# Editing a nanobody against a DciA family protein

The starting design was a 120-residue nanobody (VHH) modelled against a DciA family protein from Burkholderiales, where it sat across a helical stretch and a neighboring strand. All structures here were predicted, and every verdict on binding was computed from them rather than measured.

Target sequence: MSITLKTPMNMQQAMHGSPMLAQLMRMAEETRACMAVIRPLLPAALRGAVRPGPMQDGTWCLLIAHTAAAAKLRQLAPALLAALRAKGHEVQTLRFKVQPPPDSKIQEKTRWP

Starting nanobody: EVQLLESGGGEVQPGGSLRLSCAASGFTVSDNPMSWYRQAPGKQREWVSVINEGGNIQYAESVKGRFTISRDNAKNTLYLQMSSLRAEDTAVYYCARHLQTEDSFTILSWGQGTLVTVKP

Numbering runs sequentially along each chain, with no antibody scheme. Target residues are labelled as such, and all others belong to the nanobody.

CDR3 lay along the strand, with D103, F105 and I107 forming backbone hydrogen bonds to target F96, L94 and Q92, respectively. D103 also made a salt bridge with target R95, the F105 ring rested among target A77, P78, L81 and F96, and the E102 backbone bonded to target R74. Over the helical surface, framework residues W47, Y37 and Q44 covered target P78, A79, A82 and A86, while Q58 in CDR2 leaned on target Q75.

Each round edited the best design so far, called the template.

## Round 1: Q100D+I107L

Predicted affinity was higher with Q100D+I107L in CDR3, and this design became the template. Leucine kept the backbone hydrogen bonds to target Q92, but its side chain lay against target R85, whereas isoleucine had met target L81. Aspartate, like the glutamine before it, only grazed target R74, though it brought a negative charge near that arginine. Better packing or charge complementarity could explain the gain, and neither edit was tried alone.

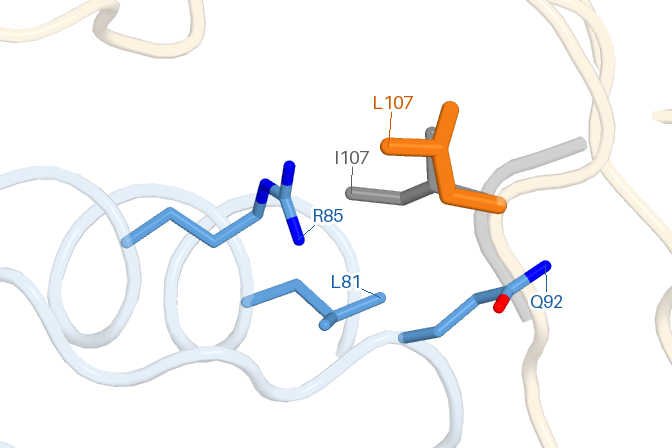
I107L near target L81, R85 and Q92, with the old side chain gray, the new one orange and target residues blue. Each close-up shows one of several predicted models, with close polar atoms joined by dashes; the description keeps to bonds found in a majority of the models.

## Round 2: T101V+E102G

T101V+E102G left predicted affinity about the same, so the template stayed. In CDR3, valine gave up threonine's faint contact with target R74, and glycine lost the backbone hydrogen bond that E102 had made to it. F105 also stopped contacting target F96. These losses apparently cost little, or were offset in ways the contacts do not reveal.

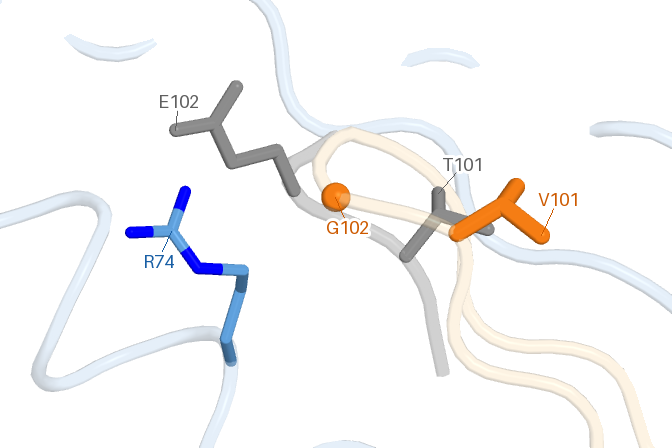
T101V+E102G beside target R74.

## Round 3: Q58R

Q58R in CDR2 was computed to be strongly unfavorable and was dropped. Glutamine had rested against target Q75, but with arginine the nanobody could not be placed reliably on the target. A longer, positively charged side chain may have been hard to accommodate in this template, although there were no trustworthy new contacts to show why.

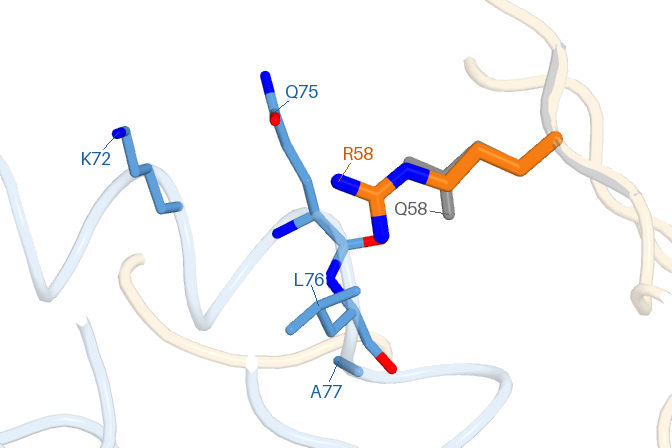
Q58R laid onto the template's pose, near target K72, Q75, L76 and A77.

## Round 4: F105I

With F105I, the nanobody was predicted to bind more weakly, and phenylalanine was retained. Isoleucine preserved this CDR3 position's backbone bond to target L94 and still reached target A77 and F96, but no longer target P78 or L81. Nearby, T106 and L107 each lost some contact with target Q92.

New contacts from Q44, H98 and D103, to target A86, P78 and R95 respectively, did not compensate. The smaller, branched side chain probably filled the hydrophobic space between helix and strand less completely than the ring.

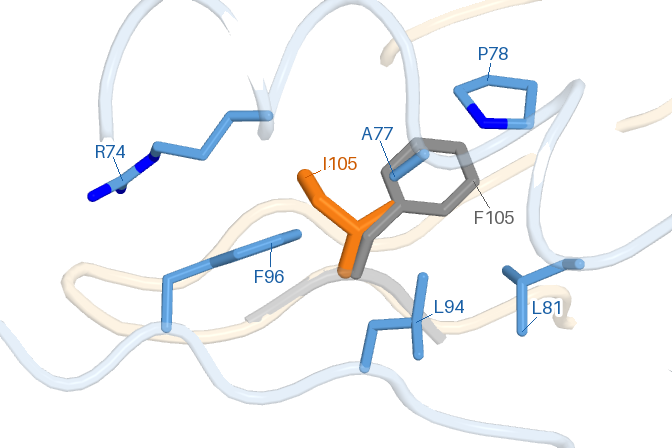
F105I among target A77, P78, L81, L94 and F96.

## Round 5: N56S+Q58R

N56S+Q58R in CDR2 gave a predicted gain, and both edits entered the template. Arginine lay against target Q75 as glutamine had, and added a hydrogen bond to its backbone. Position 56 had no lasting target contact before or after.

Q58R alone had been a large predicted loss on the same template, so serine made the difference in that setting. Perhaps it gave the arginine room or changed the loop's preferred shape. A residue can evidently matter without touching the target.

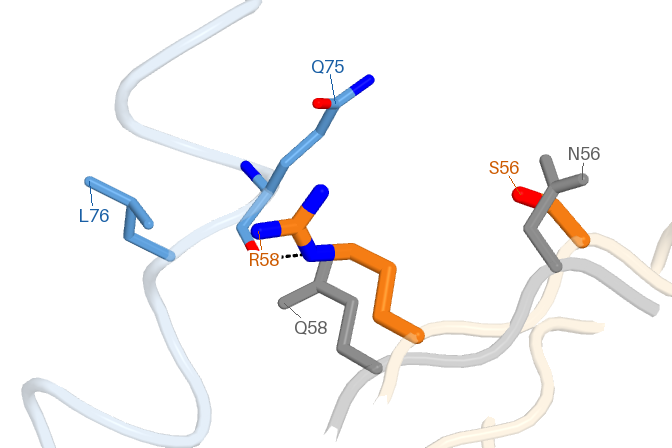
N56S+Q58R with target Q75 and L76.

## Round 6: L107S

Predicted affinity was far lower after L107S, which was discarded. Leucine had rested on target R85 while its backbone bonded to target Q92, and the serine variant had no dependable binding arrangement. Serine can offer the same backbone groups, so the likelier cause was the loss of a nonpolar side chain able to cover the hydrocarbon part of that arginine.

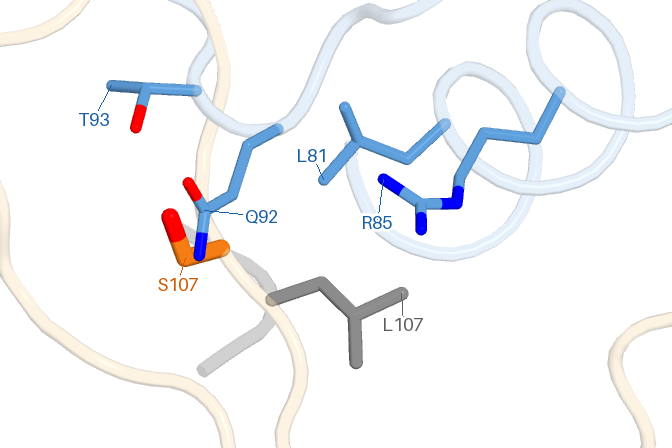
L107S superimposed on the template's pose, with target L81, R85, Q92 and T93.

## Round 7: S35I

S35I in CDR1 was expected to hurt badly, so serine stayed. The small serine had only brushed target P78, and with isoleucine the position of the nanobody became uncertain. A light contact does not always mean there is space to fill: the bulkier side chain may have crowded the target's proline or neighboring nanobody residues.

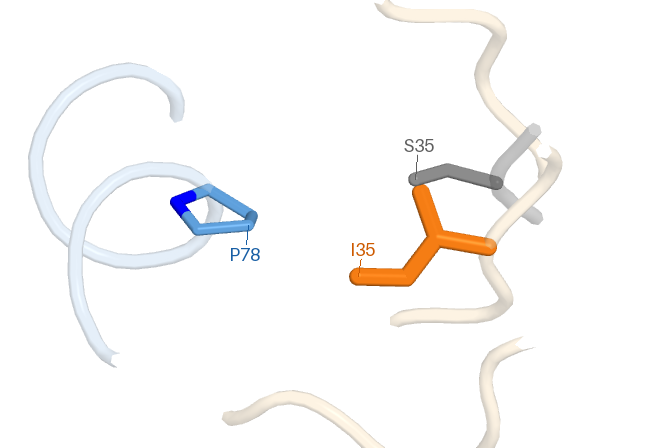
S35I next to target P78.

## Round 8: F105P+L107I

F105P+L107I produced a large predicted loss and was set aside. Both positions had paired with the target strand, but the variant yielded no convincing complex. Proline is the stronger suspect, since isoleucine had been accommodated at 107 in the starting design. It removes the aromatic ring, restricts the backbone and lacks the amide hydrogen used in strand pairing.

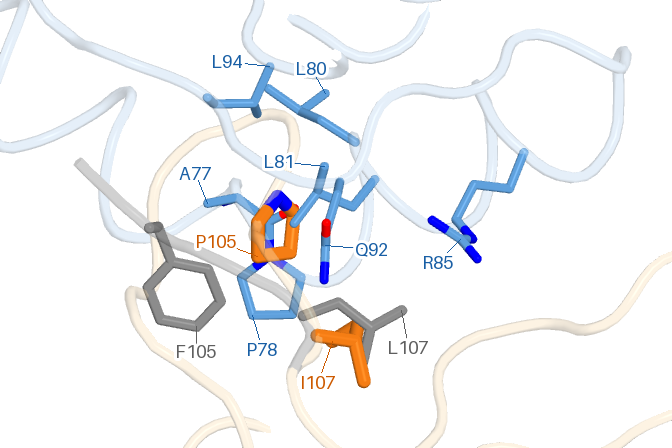
F105P+L107I laid onto the template's pose, near target P78, L81, R85, Q92 and L94.

## Round 9: N52F

N52F in CDR2 was predicted to bind more tightly and became the template. Asparagine had made no stable contact with the target, whereas phenylalanine settled against target Q75. D100 also gained packing against target R74. A flat ring can cover a glutamine side chain well, and here it may also have steadied CDR3 against the adjacent arginine.

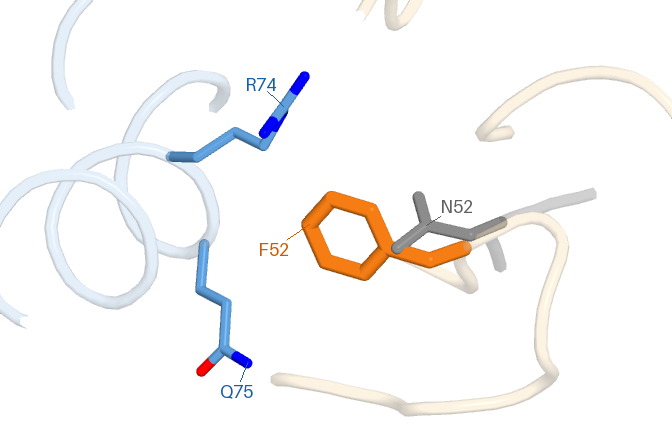
N52F beside target R74 and Q75.

## Round 10: F52I

F52I lowered predicted affinity and was not kept. Isoleucine failed to hold the contact with target Q75, and D100 lost its packing on target R74, undoing both changes from the previous round. Hydrophobicity alone therefore seemed insufficient, and the ring's reach or flat shape probably mattered.

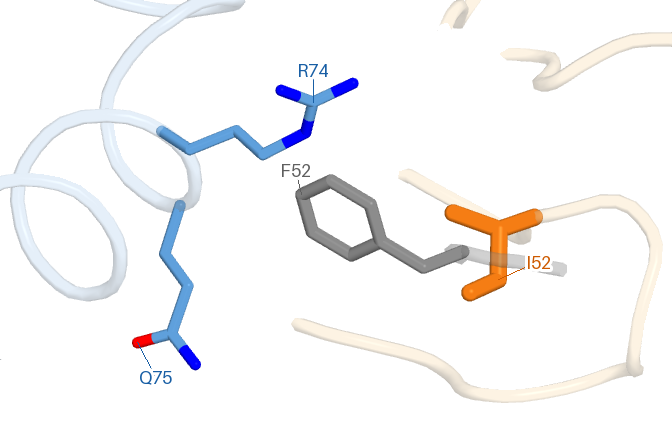
F52I with target R74 and Q75.

## Round 11: F52D+R58Q

The CDR2 pair F52D+R58Q was computed to be highly unfavorable, leaving the template unchanged. Aspartate made no persistent target contact, and glutamine stayed against target Q75 without arginine's hydrogen bond to its backbone. D100 again lost its packing on target R74. Both edits removed an interaction with the same target glutamine, so they may have shared the cost.

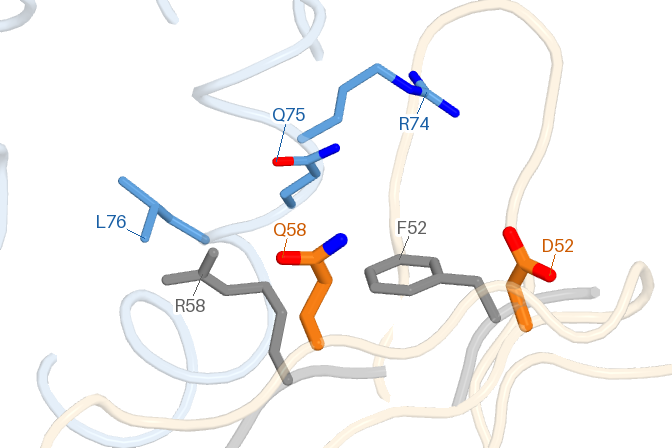
F52D+R58Q near target R74, Q75 and L76.

## Round 12: N32Y+F52Y

N32Y+F52Y was predicted to bind much more weakly and was rejected. Y52 formed a hydrogen bond to the backbone of target Q75 in place of phenylalanine's packing, and D100 no longer lay against target R74. Position 32 in CDR1 had no regular target contact in either form.

Satisfying the new hydroxyl may have pulled the ring out of place, but an indirect effect of Y32 could not be excluded.

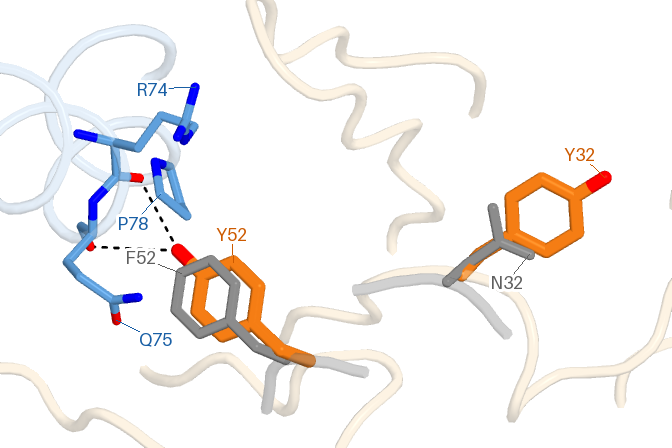
N32Y+F52Y with target R74, Q75 and P78.

## Round 13: F52M+E102R

A large predicted loss followed F52M+E102R, and neither edit was carried forward. Flexible methionine did not maintain the ring's contact with target Q75. R102 lost the backbone hydrogen bond to target R74 and put a positive charge near it. That bond had vanished in round 2 with little net effect, which points toward the missing ring, charge repulsion or both.

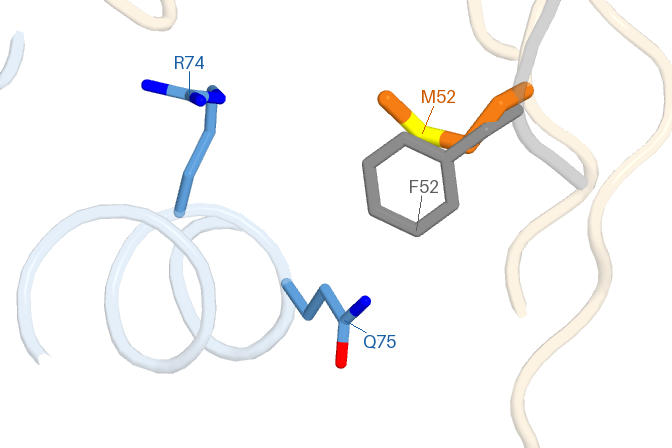
F52M near target R74 and Q75.

## Round 14: T101H

T101H was computed to be roughly neutral, and the template kept threonine. By this stage the T101 backbone formed a hydrogen bond to target R74, which histidine only skimmed. Meanwhile H98 came to rest on target P78. The changes may have balanced, and as in round 2, this part of CDR3 appeared fairly tolerant.

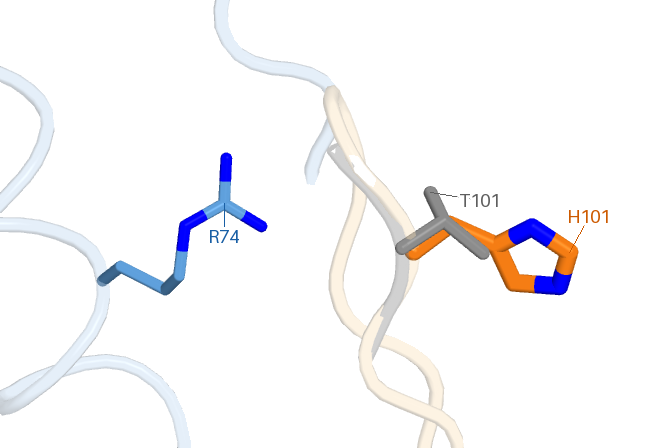
T101H beside target R74.

## Round 15: V50A+F52M

Predicted affinity fell sharply with V50A+F52M in CDR2, so the template stood. Alanine still contacted target P78, as valine had, though with less nonpolar surface to offer. Methionine left target Q75 and scarcely reached target P78, while D100 lost its packing on target R74. Both designs carrying M52 thus fared poorly, but each had a second edit that could have contributed.

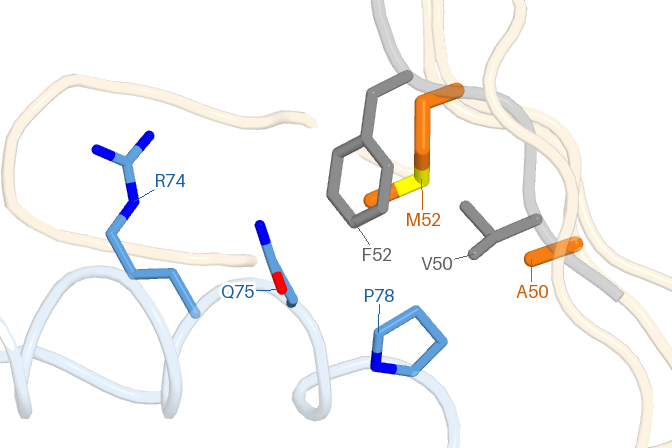
V50A+F52M with target R74, Q75 and P78.

## Round 16: F105A

F105A was expected to hurt severely and was discarded. Phenylalanine had spanned target A77, P78, L81 and F96, and trimming it to a methyl group left no reliable docked structure. Alanine can still make backbone hydrogen bonds, so this single edit suggested that strand pairing needed the support of a large side chain.

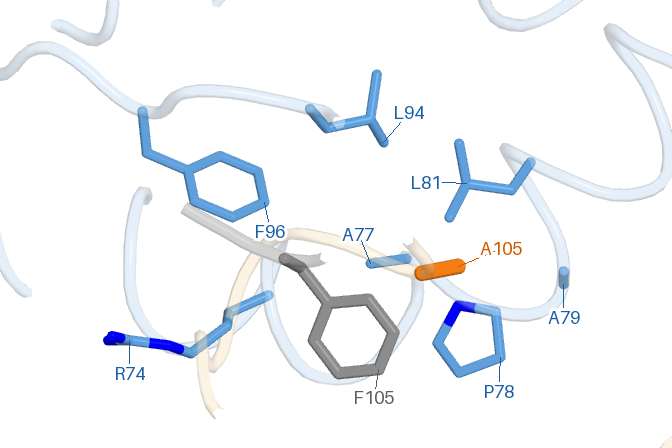
F105A overlaid on the template's pose, among target A77, P78, L81, L94 and F96.

## Round 17: F105T

With F105T, predicted affinity was much lower, and the edit was dropped. Threonine kept the backbone bond to target L94, but of the ring's packing partners only target A77 remained. The nanobody shifted, Q44 left target A86, and D100 lost both its packing and its salt bridge with target R74. A small polar residue apparently could not hold the wider interface in position.

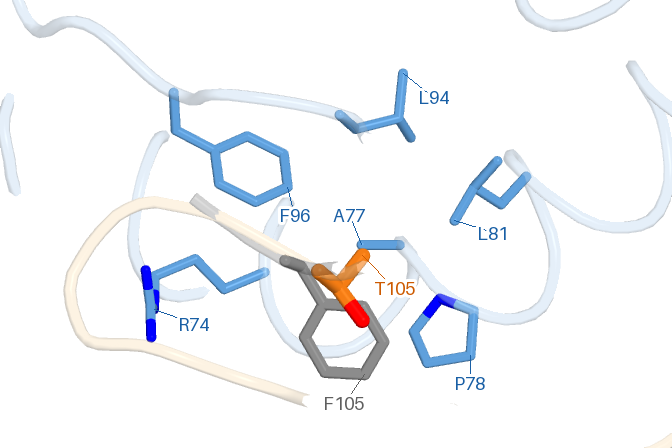
F105T with target R74, A77, P78, L81, L94 and F96.

## Round 18: F52Q+F105Y

F52Q+F105Y was computed to be very unfavorable and was not adopted. Glutamine made only glancing contact with target Q75. Tyrosine retained target A77, P78 and F96 and the backbone bond to target L94, but lost target L81. Its hydroxyl may have suited that nonpolar patch poorly, though the simultaneous removal of F52 prevented assigning the loss to either edit.

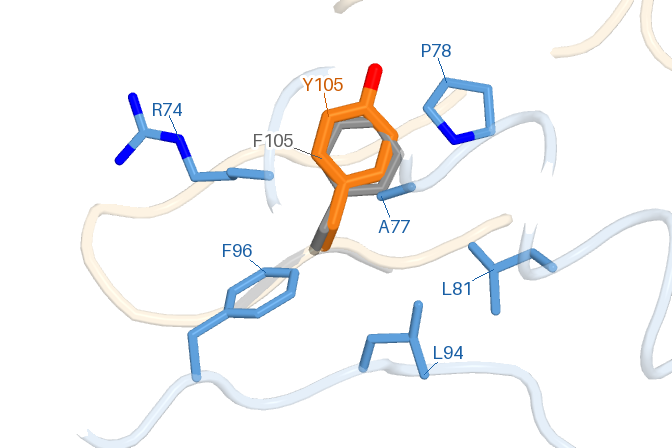
F105Y among target A77, P78, L81, L94 and F96.

## Round 19: S35L+S104I

S35L+S104I brought a steep predicted loss, and the template was retained. S35 had lightly touched target P78, and S104 in CDR3 had lain against target R95. With both enlarged, the complex could not be modelled with confidence. Crowding at 35 would agree with round 7, while the effect of I104 itself remained unknown.

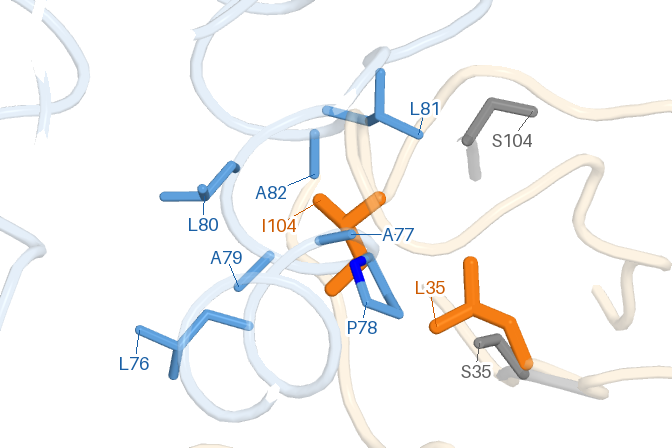
S35L+S104I laid onto the template's pose, near target residues L76 through A82.

## The best design and what the target favors

The best design was the template from round 9, carrying N52F+N56S+Q58R+Q100D+I107L. Its interface was modelled with confidence, and its predicted affinity was far higher than that of the starting design.

Final nanobody: EVQLLESGGGEVQPGGSLRLSCAASGFTVSDNPMSWYRQAPGKQREWVSVIFEGGSIRYAESVKGRFTISRDNAKNTLYLQMSSLRAEDTAVYYCARHLDTEDSFTLLSWGQGTLVTVKP

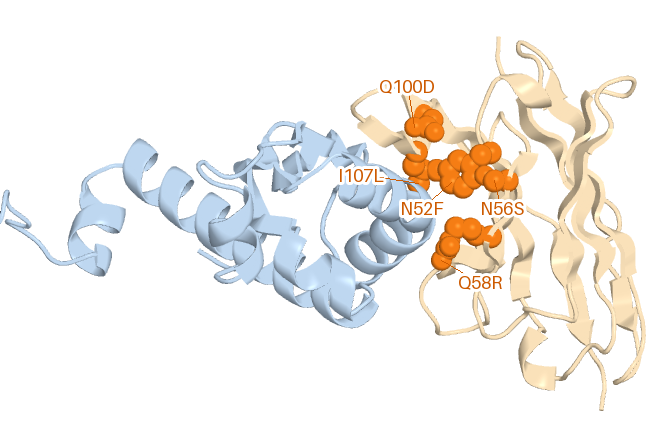
The whole final complex, with the target pale blue, the nanobody pale orange and side chains that differ from the start as orange spheres.

The predictions favored a CDR3 whose backbone at 103, 105 and 107 paired with the target from Q92 to F96, with phenylalanine at 105 filling the space between helix and strand. They also favored a sizable aliphatic residue at 107. Aspartates at 100 and 103 complemented target R74 and R95, although their separate contributions were not tested.

On the helical side, the predictions favored phenylalanine at 52 against target Q75, and arginine at 58 bonding to that residue's backbone, provided serine occupied 56. Y37, Q44, W47 and V50 covered the surface from target P78 to A86.

The changes to avoid, by these predictions, were replacing either phenylalanine, putting a bulky side chain at 35, shrinking 107 to a small polar residue, and introducing R58 without S56. Positions 101 and 102 tolerated some variation with no predicted gain, though a positive charge at 102 remained suspect.